Reading a nanobody interface with a CBS domain-containing protein

The target is a CBS domain-containing protein from Actinomycetes: MVADPKTLPSHASVTAARDAFADEHVHLLLLVEGRELVGTLTRDDLAGEHPPQMSALDLATLEGRVIAPDVPLDEAGARMRDTGRRRLAVVDGEGRLLGLLCLKRHGRGFCTAEDLASRRSSQA

The starting binder is a nanobody, numbered sequentially along its chain: QVQLQESGGGLVQPGGSLTLSCAASGYGFEFLNMGWFRQAPGKENEGVAAINYNGRRTTYADSVKGRFTISRDNAKDTVYLRMNSLKPEDTAIYYCASLRNVYSLGSAADYWGQGTQVTVSS

This is the structural model for those sequences.
């Protein structure tokens, strides 16, 4: 689990969300209020024409993109492989964002903070 | 996947009260923002109330503020709409639905119930 995922505030615009996705390593954008997760976005969620000052939260969803911290990692990995999802937000029972669960390419094992930091450095 | 079923509608006199329930089946309900929407005959669908997945944030249409209360019980996979001081203009089919932005009653998403009729008349 990556404990410092990419986040934006809940009032972020579509333009701000698109700017965050300019980093090709960002695949799931997390919209937060304080420590609470209030929405998630993928690039596909932003597809099409939208007013640039439109709230990105209007295009967001939590469905299928969130997991509880007590789900065993082997079960989590199986669910992610079966659904084709490589990123899930980890959220506790109070809605607090704890981190990001990321499945490595080819579906074997989970990304580490070192894996993500290395990718950001090599692409920067 | 989540399936939604509303209940609790009926005929009530002006000034009366009803509580609507929305039962979810399947899994994933605990991470869905939810809302109540209504459609009166000949009118467009309008958002009435919204609640975020953990129940801490709510939004209401101006037309229902102070009269309606949305709540949820995630242990029972259920969302409620308590409606007080009902008026004839509250007559509509009421739907529960998932919702993208808890602060925007226009942000309904993919999951909808079948609706329950509320009729307010003398």
């Amino acid at each position: 689990m990556v404990a410092d995922p990419k986040t934006l505030p809940s009032h972020a615009s579509v333009t701000a969300a698109r700017d965050a996705f300019a980093d090709e390593h960002v695949h799931l954008l997390l919209l937060v209020e304080g420590r609470e997760l209030v929405g998630t976005l993928t690039r596909d969620d932003l597809a099409g024409e939208h007013p640039p000052q439109m709230s990105a939260l209007d295009l967001a969803t939590l469905e299928g993109r969130v997991i509880a911290p007590d789900v065993p990692l082997d079960e989590a990995g199986a669910r992610m492989r079966d659904t084709g999802r490589r990123r899930l937000a980890v959220v506790d029972g109070e809605g607090r964002l704890l981190g990001l669960l990321c499945l490595k390419r080819h579906g074997r094992g989970f990304c580490t903070a070192e894996d993500l930091a290395s990718r950001r450095s090599s692409q920067a | 996947q989540v399936q939604l079923q509303e209940s609790g509608g009926g005929l009530v006199q002006p000034g009366g009260s009803l509580t609507l329930s929305c039962a979810a089946s399947g899994y994933g309900f605990e991470f869905l923002n939810m809302g109540w929407f209504r459609q009166a005959p000949g009118k467009e669908n309008e958002g009435v109330a919204a609640i975020n997945y953990n129940g801490r944030r709510t939004t209401y249409a101006d037309s229902v503020k102070g009269r309606f209360t949305i709540s949820r019980d995630n242990a029972k996979d259920t969302v409620y709409l308590r409606m007080n001081s009902l008026k004839p203009e509250d007559t509509a089919i009421y739907y529960c639905a998932s919702l993208r932005n808890v602060y925007s009653l226009g942000s309904a998403a993919d999951y909808w119930g079948q609706g329950t009729q509320v009729t307010v008349s003398s």

All structures and binding outcomes here are computed predictions, not measurements.

Does combining the binder replacements N33G, R100Q and S104V weaken or strengthen binding to the target? Prediction: it weakens binding greatly, and no reliable pose emerges. In the starting design, R100 in the CDR3 loop lies against target D58, L59 and A60 and hydrogen-bonds to the A60 backbone, while N33 and S104 only graze the target. Losing arginine's reach and charge is a plausible cause, though glycine could also loosen CDR1. The starting design remains the running best.

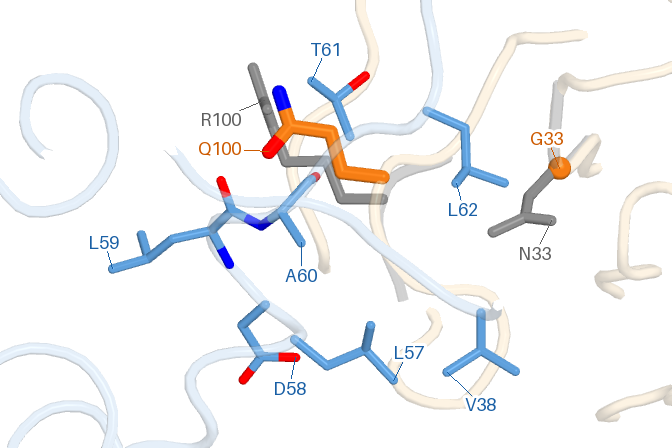
R100Q and N33G are overlaid on the earlier pose near target V38 and L57 to L62, with old side chains gray, new ones orange and target residues blue. The close-ups each come from a single predicted structure, whose polar contacts are dashed; some don't hold up in repeat predictions, and the text doesn't count them.

Could N101R with Y111S give the binder a tighter hold? Prediction: no, a far looser hold, with no dependable placement. Both original CDR3 residues hydrogen-bond to target acids, N101 to D58 and Y111 to E63. Arginine complements an acid in charge but may be too long here, and serine is probably too short to stand in for tyrosine.

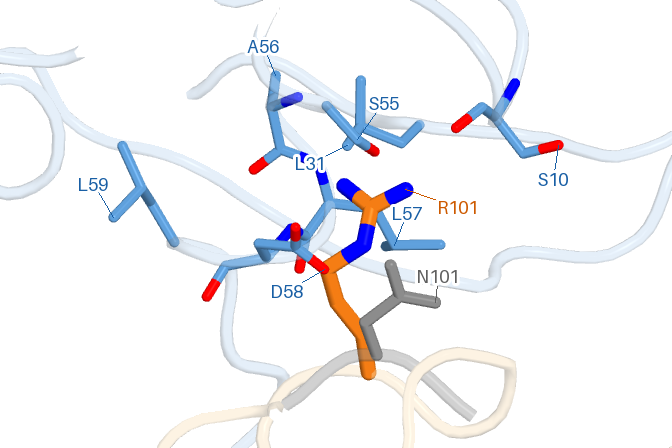
N101R is overlaid on the earlier pose near target S55, L57, D58 and L59.

Is the combination of N54D, R100Y and Y103L an upgrade? Prediction: no, a large downgrade that leaves the pose uncertain. Binder N54 in CDR2 hydrogen-bonds to target E36, which an aspartate would tend to repel. The other replacements remove R100's charge beside target D58 and the hydroxyl that Y103 offers target E33. Any of these could contribute.

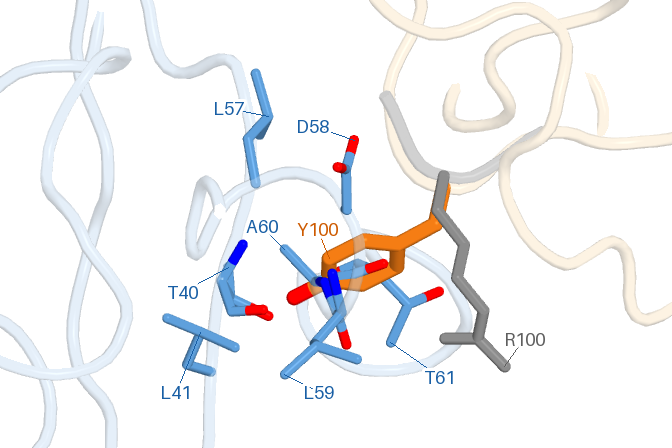
R100Y is overlaid on the earlier pose near target L57 to T61.

Following F31L, Y53K and N54H, how does the binder compare with the running best? Prediction: it binds much worse, and the complex cannot be modelled with confidence. Binder F31 in CDR1 rests on target V66 and V91, while Y53 covers target L37, L62 and G95 and hydrogen-bonds to the backbone there. This largely nonpolar patch probably suits rings better than a smaller leucine and a charged lysine. The histidine's share is unclear.

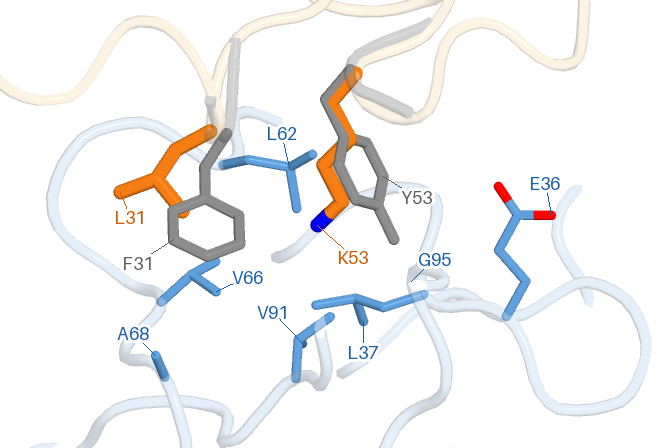
Y53K and F31L are overlaid on the earlier pose near target L37, L62, V66 and V91.

Do N52S, Y103L and S107G weaken or strengthen binding? Prediction: they weaken it. Binder position 52 gives up its hydrogen bond to target E36, and position 107 its faint touch on D58. Leucine at 103 still meets target L57 but loses E33. Binder R100 also loses its bond to the target A60 backbone, and Y53's new packing against target V91 apparently does not compensate.

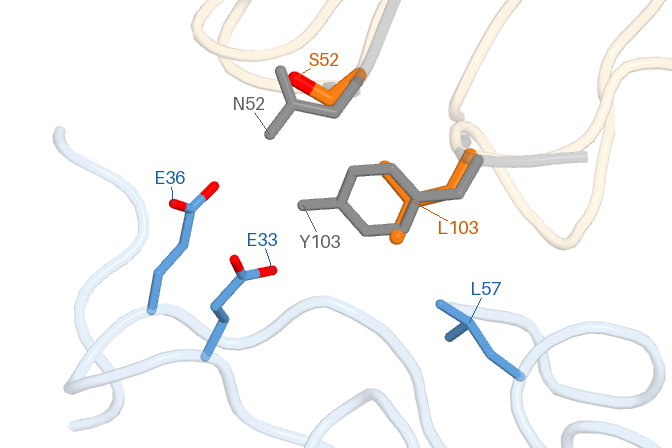
Y103L and N52S are shown with target E33, E36 and L57.

Could R57K, N101E and S107N tighten the hold? Prediction: no, the hold is far looser and the pose unreliable. Binder R57 in CDR2 forms salt bridges with target E33 and E36, an arrangement that lysine's smaller charged tip may not reproduce. Glutamate at 101 would also bring a negative charge up to target D58, which S107 only brushes.

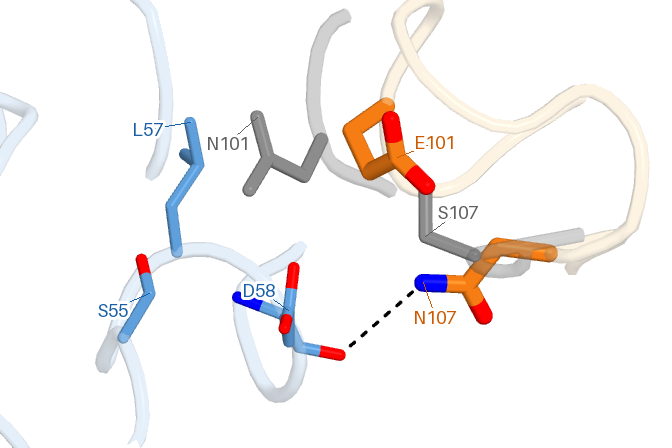
N101E and S107N are shown with target S55, L57 and D58.

Is N33D with Y103S an upgrade? Prediction: no, a downgrade. Serine at 103 loses tyrosine's contacts with target E33 and L57 and merely skims D58, while aspartate at 33 hardly reaches target L62. CDR3's contacts shift: R100 gains a salt bridge to target D45 but loses its A60 bond, and N101 trades target D58 for a bond to the L57 backbone. A ring at 103 may help seat this loop.

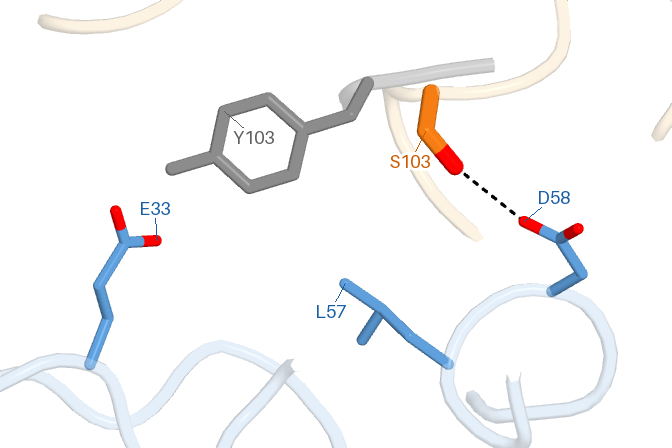
Y103S is shown with target E33, L57 and D58.

Following F31Y, N54K and Y103F, how does the binder compare with the running best? Prediction: it binds better. Phenylalanine at 103 cannot hydrogen-bond to target E33, yet it lies against E33, L57 and now V38, suggesting that the ring matters more than the hydroxyl. Lysine at 54 leaves target E36 for G93 and G95, where its charge may suit the acidic surroundings. Tyrosine at 31 keeps target V66 but loses V91. The gain comes despite binder Y53 losing target G95 and binder R57 losing its salt bridge to E33. All three replacements enter the running best, with no way to divide the credit.

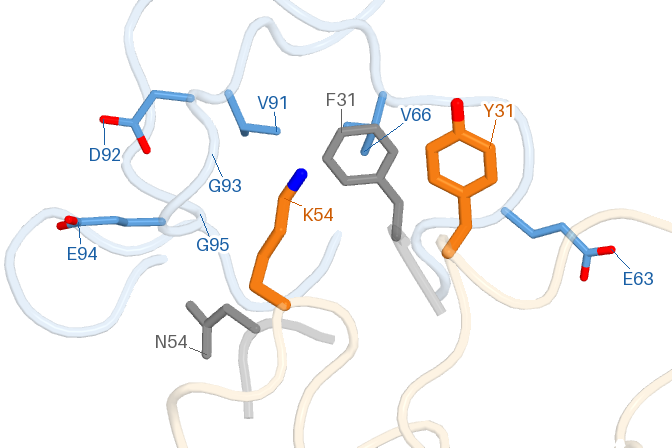
F31Y and N54K are shown with target E63, V66 and V91 to G95.

Do Y31T, Y53W and Y111L weaken or strengthen binding? Prediction: they weaken it. Tryptophan at 53 extends that position's packing from target L62 to V66 and V91. However, threonine at 31 exchanges target V66 for L62, and leucine at 111 loses the hydrogen bond to target E63. These changes may outweigh the larger ring's coverage.

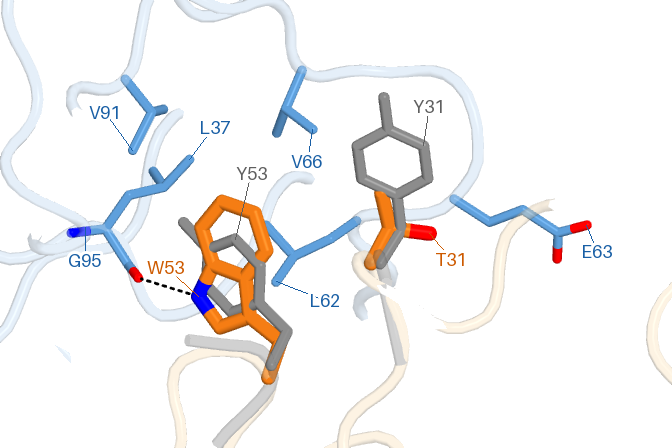
Y53W and Y31T are shown with target L62, E63, V66 and V91.

Could Y31R, L32M and S104G give a tighter hold? Prediction: no, a much looser one, without a trustworthy pose. Binder Y31 sits against target V66 and L32 against E63, so both CDR1 contacts change together. Arginine may be a poor partner for the nonpolar valine, and glycine at 104 may make CDR3 too flexible.

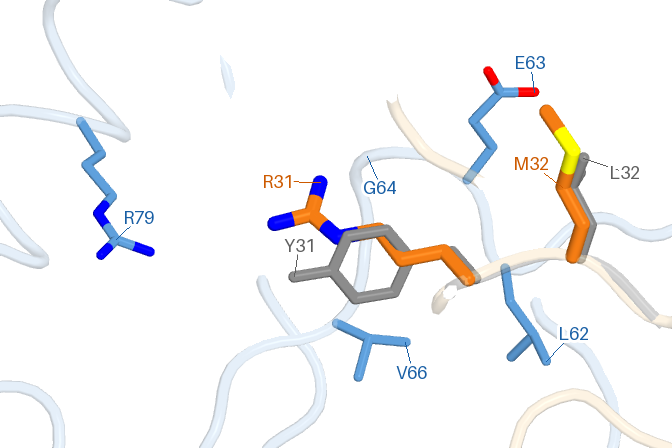
Y31R and L32M are overlaid on the earlier pose near target L62, E63, V66 and R79.

Is the set L32Y, N101V and F103V an upgrade? Prediction: no, a steep downgrade, with the binder's position unresolved. Valine cannot make N101's side-chain hydrogen bond to target D58, and at 103 it is probably too small to span target E33, V38 and L57. Tyrosine at 32 also adds bulk beside target E63.

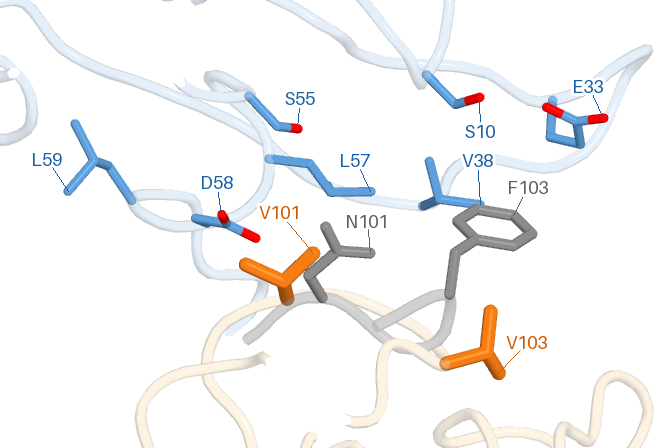
N101V and F103V are overlaid on the earlier pose near target E33, V38, L57 and D58.

Following R56L and Y111F, how does the binder compare with the running best? Prediction: it binds far worse. Leucine at 56 in CDR2 still lies against target E94 but offers that acid no positive charge. Phenylalanine at 111 lacks the hydroxyl that bonds to target E63. The contacts change rather little for so large a drop, so lost electrostatic attraction is only a tentative explanation.

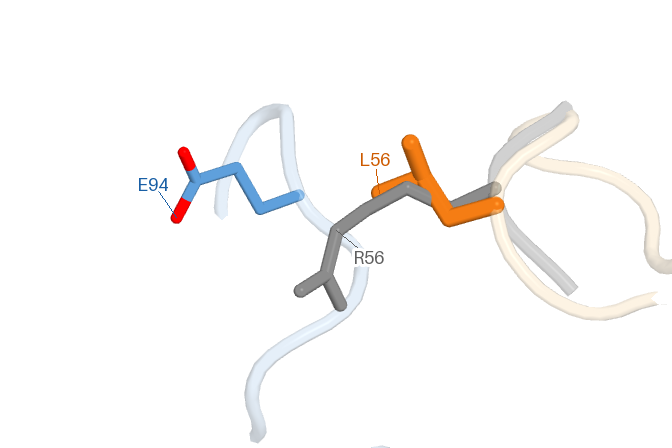
R56L is shown with target E94.

Do Y27S, Y53W and L99V weaken or strengthen binding? Prediction: they strengthen it. Tryptophan again spreads across target L62, V66 and V91, this time with binder Y31 retained and also resting on target E63. Serine at 27 only grazes E63, and position 99 has no lasting contact before or after. The broader nonpolar cover is the likeliest benefit, although it is not tested alone. Binder Y111 loses its bond to E63, so that bond appears dispensable here. All three replacements are carried forward.

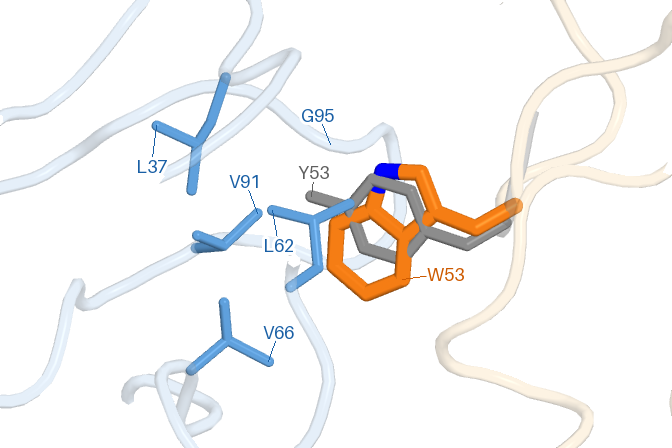
Y53W is shown with target L37, L62, V66, V91 and G95.

Could N33Q with N52S tighten the hold? Prediction: yes, a tighter hold. Asparagine at 33 scarcely reaches target V38, whereas the longer glutamine hydrogen-bonds to its backbone and packs against L62. Position 52, by now without a stable contact, just brushes target E36 as serine. Nearby, binder W53 and R57 gain hydrogen bonds to the backbones of target L37 and E33, respectively, and K54 meets target E94. Glutamine's reach plausibly helps, and the small serine may let CDR2 settle. Both join the running best.

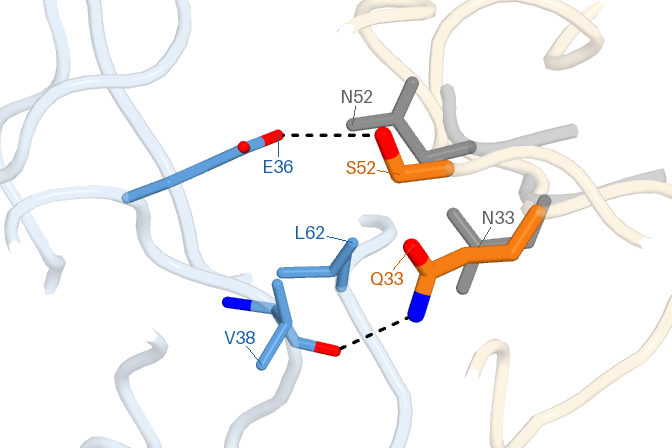
N33Q and N52S are shown with target E36, V38 and L62.

Is the combination of S52T, W53R and R57K an upgrade? Prediction: no, a large downgrade. Arginine at 53 loses tryptophan's packing on target L62, V66 and V91 and its bond to the L37 backbone. Lysine at 57 keeps the charge but loses the salt bridge to target E36 and the bond to the E33 backbone. Threonine at 52 changes little. Binder Y111 regains its bond to target E63, but this seems a poor exchange for the CDR2 contacts.

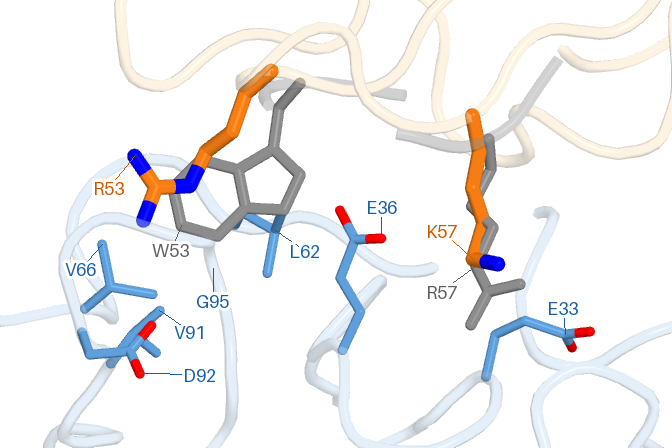
W53R and R57K are shown with target E33, E36, L62, V66 and V91.

Following K54D, R56G and R100Y, how does the binder compare with the running best? Prediction: it binds far worse, and no credible pose is found. Binder K54 and R56 both lie against target E94, while R100 lies along target D58 and hydrogen-bonds to the L59 and A60 backbones. Removing these positive charges and adding an acid probably costs more than is gained by relieving R56's closeness to the like-charged target R96.

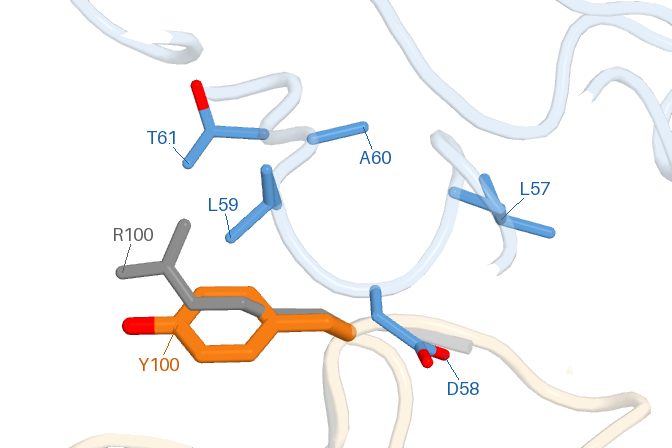
R100Y is overlaid on the earlier pose near target L57 to T61.

The best design overall carries Y27S, F31Y, N33Q, N52S, Y53W, N54K, L99V and Y103F. It has a confidently modelled interface and is predicted to bind far better than the start: QVQLQESGGGLVQPGGSLTLSCAASGSGFEYLQMGWFRQAPGKENEGVAAISWKGRRTTYADSVKGRFTISRDNAKDTVYLRMNSLKPEDTAIYYCASVRNVFSLGSAADYWGQGTQVTVSS

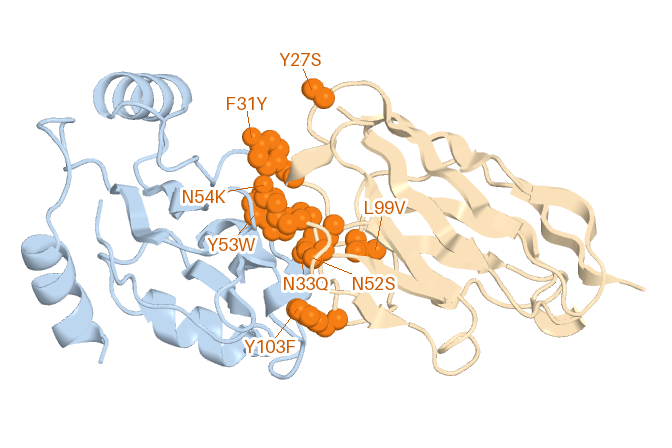
The final complex shows the target in pale blue, the binder in pale orange and side chains that differ from the start as orange spheres.

For this target, the predictions favor aromatic rings over the nonpolar patches: binder Y31 on target V66 and E63, W53 across target L62, V66 and V91, and F103 against target E33, V38 and L57. They favor amides of the right length, with binder Q33 reaching the target V38 backbone and N101 bonding to target S55 and D58. They also favor positive side chains beside the acids: binder K54 and R56 at target E94, R57 at target E33 and E36, and R100 along target D58 to A60.

The predictions disfavor new acids at binder positions 33, 54 and 101, non-aromatic side chains at 31, 53 and 103, lysine at 57, and the loss of arginine at 56 or 100. Positive charge appears useful only where the shape also fits. Because every candidate combines replacements, each of these preferences is an inference from the pattern as a whole.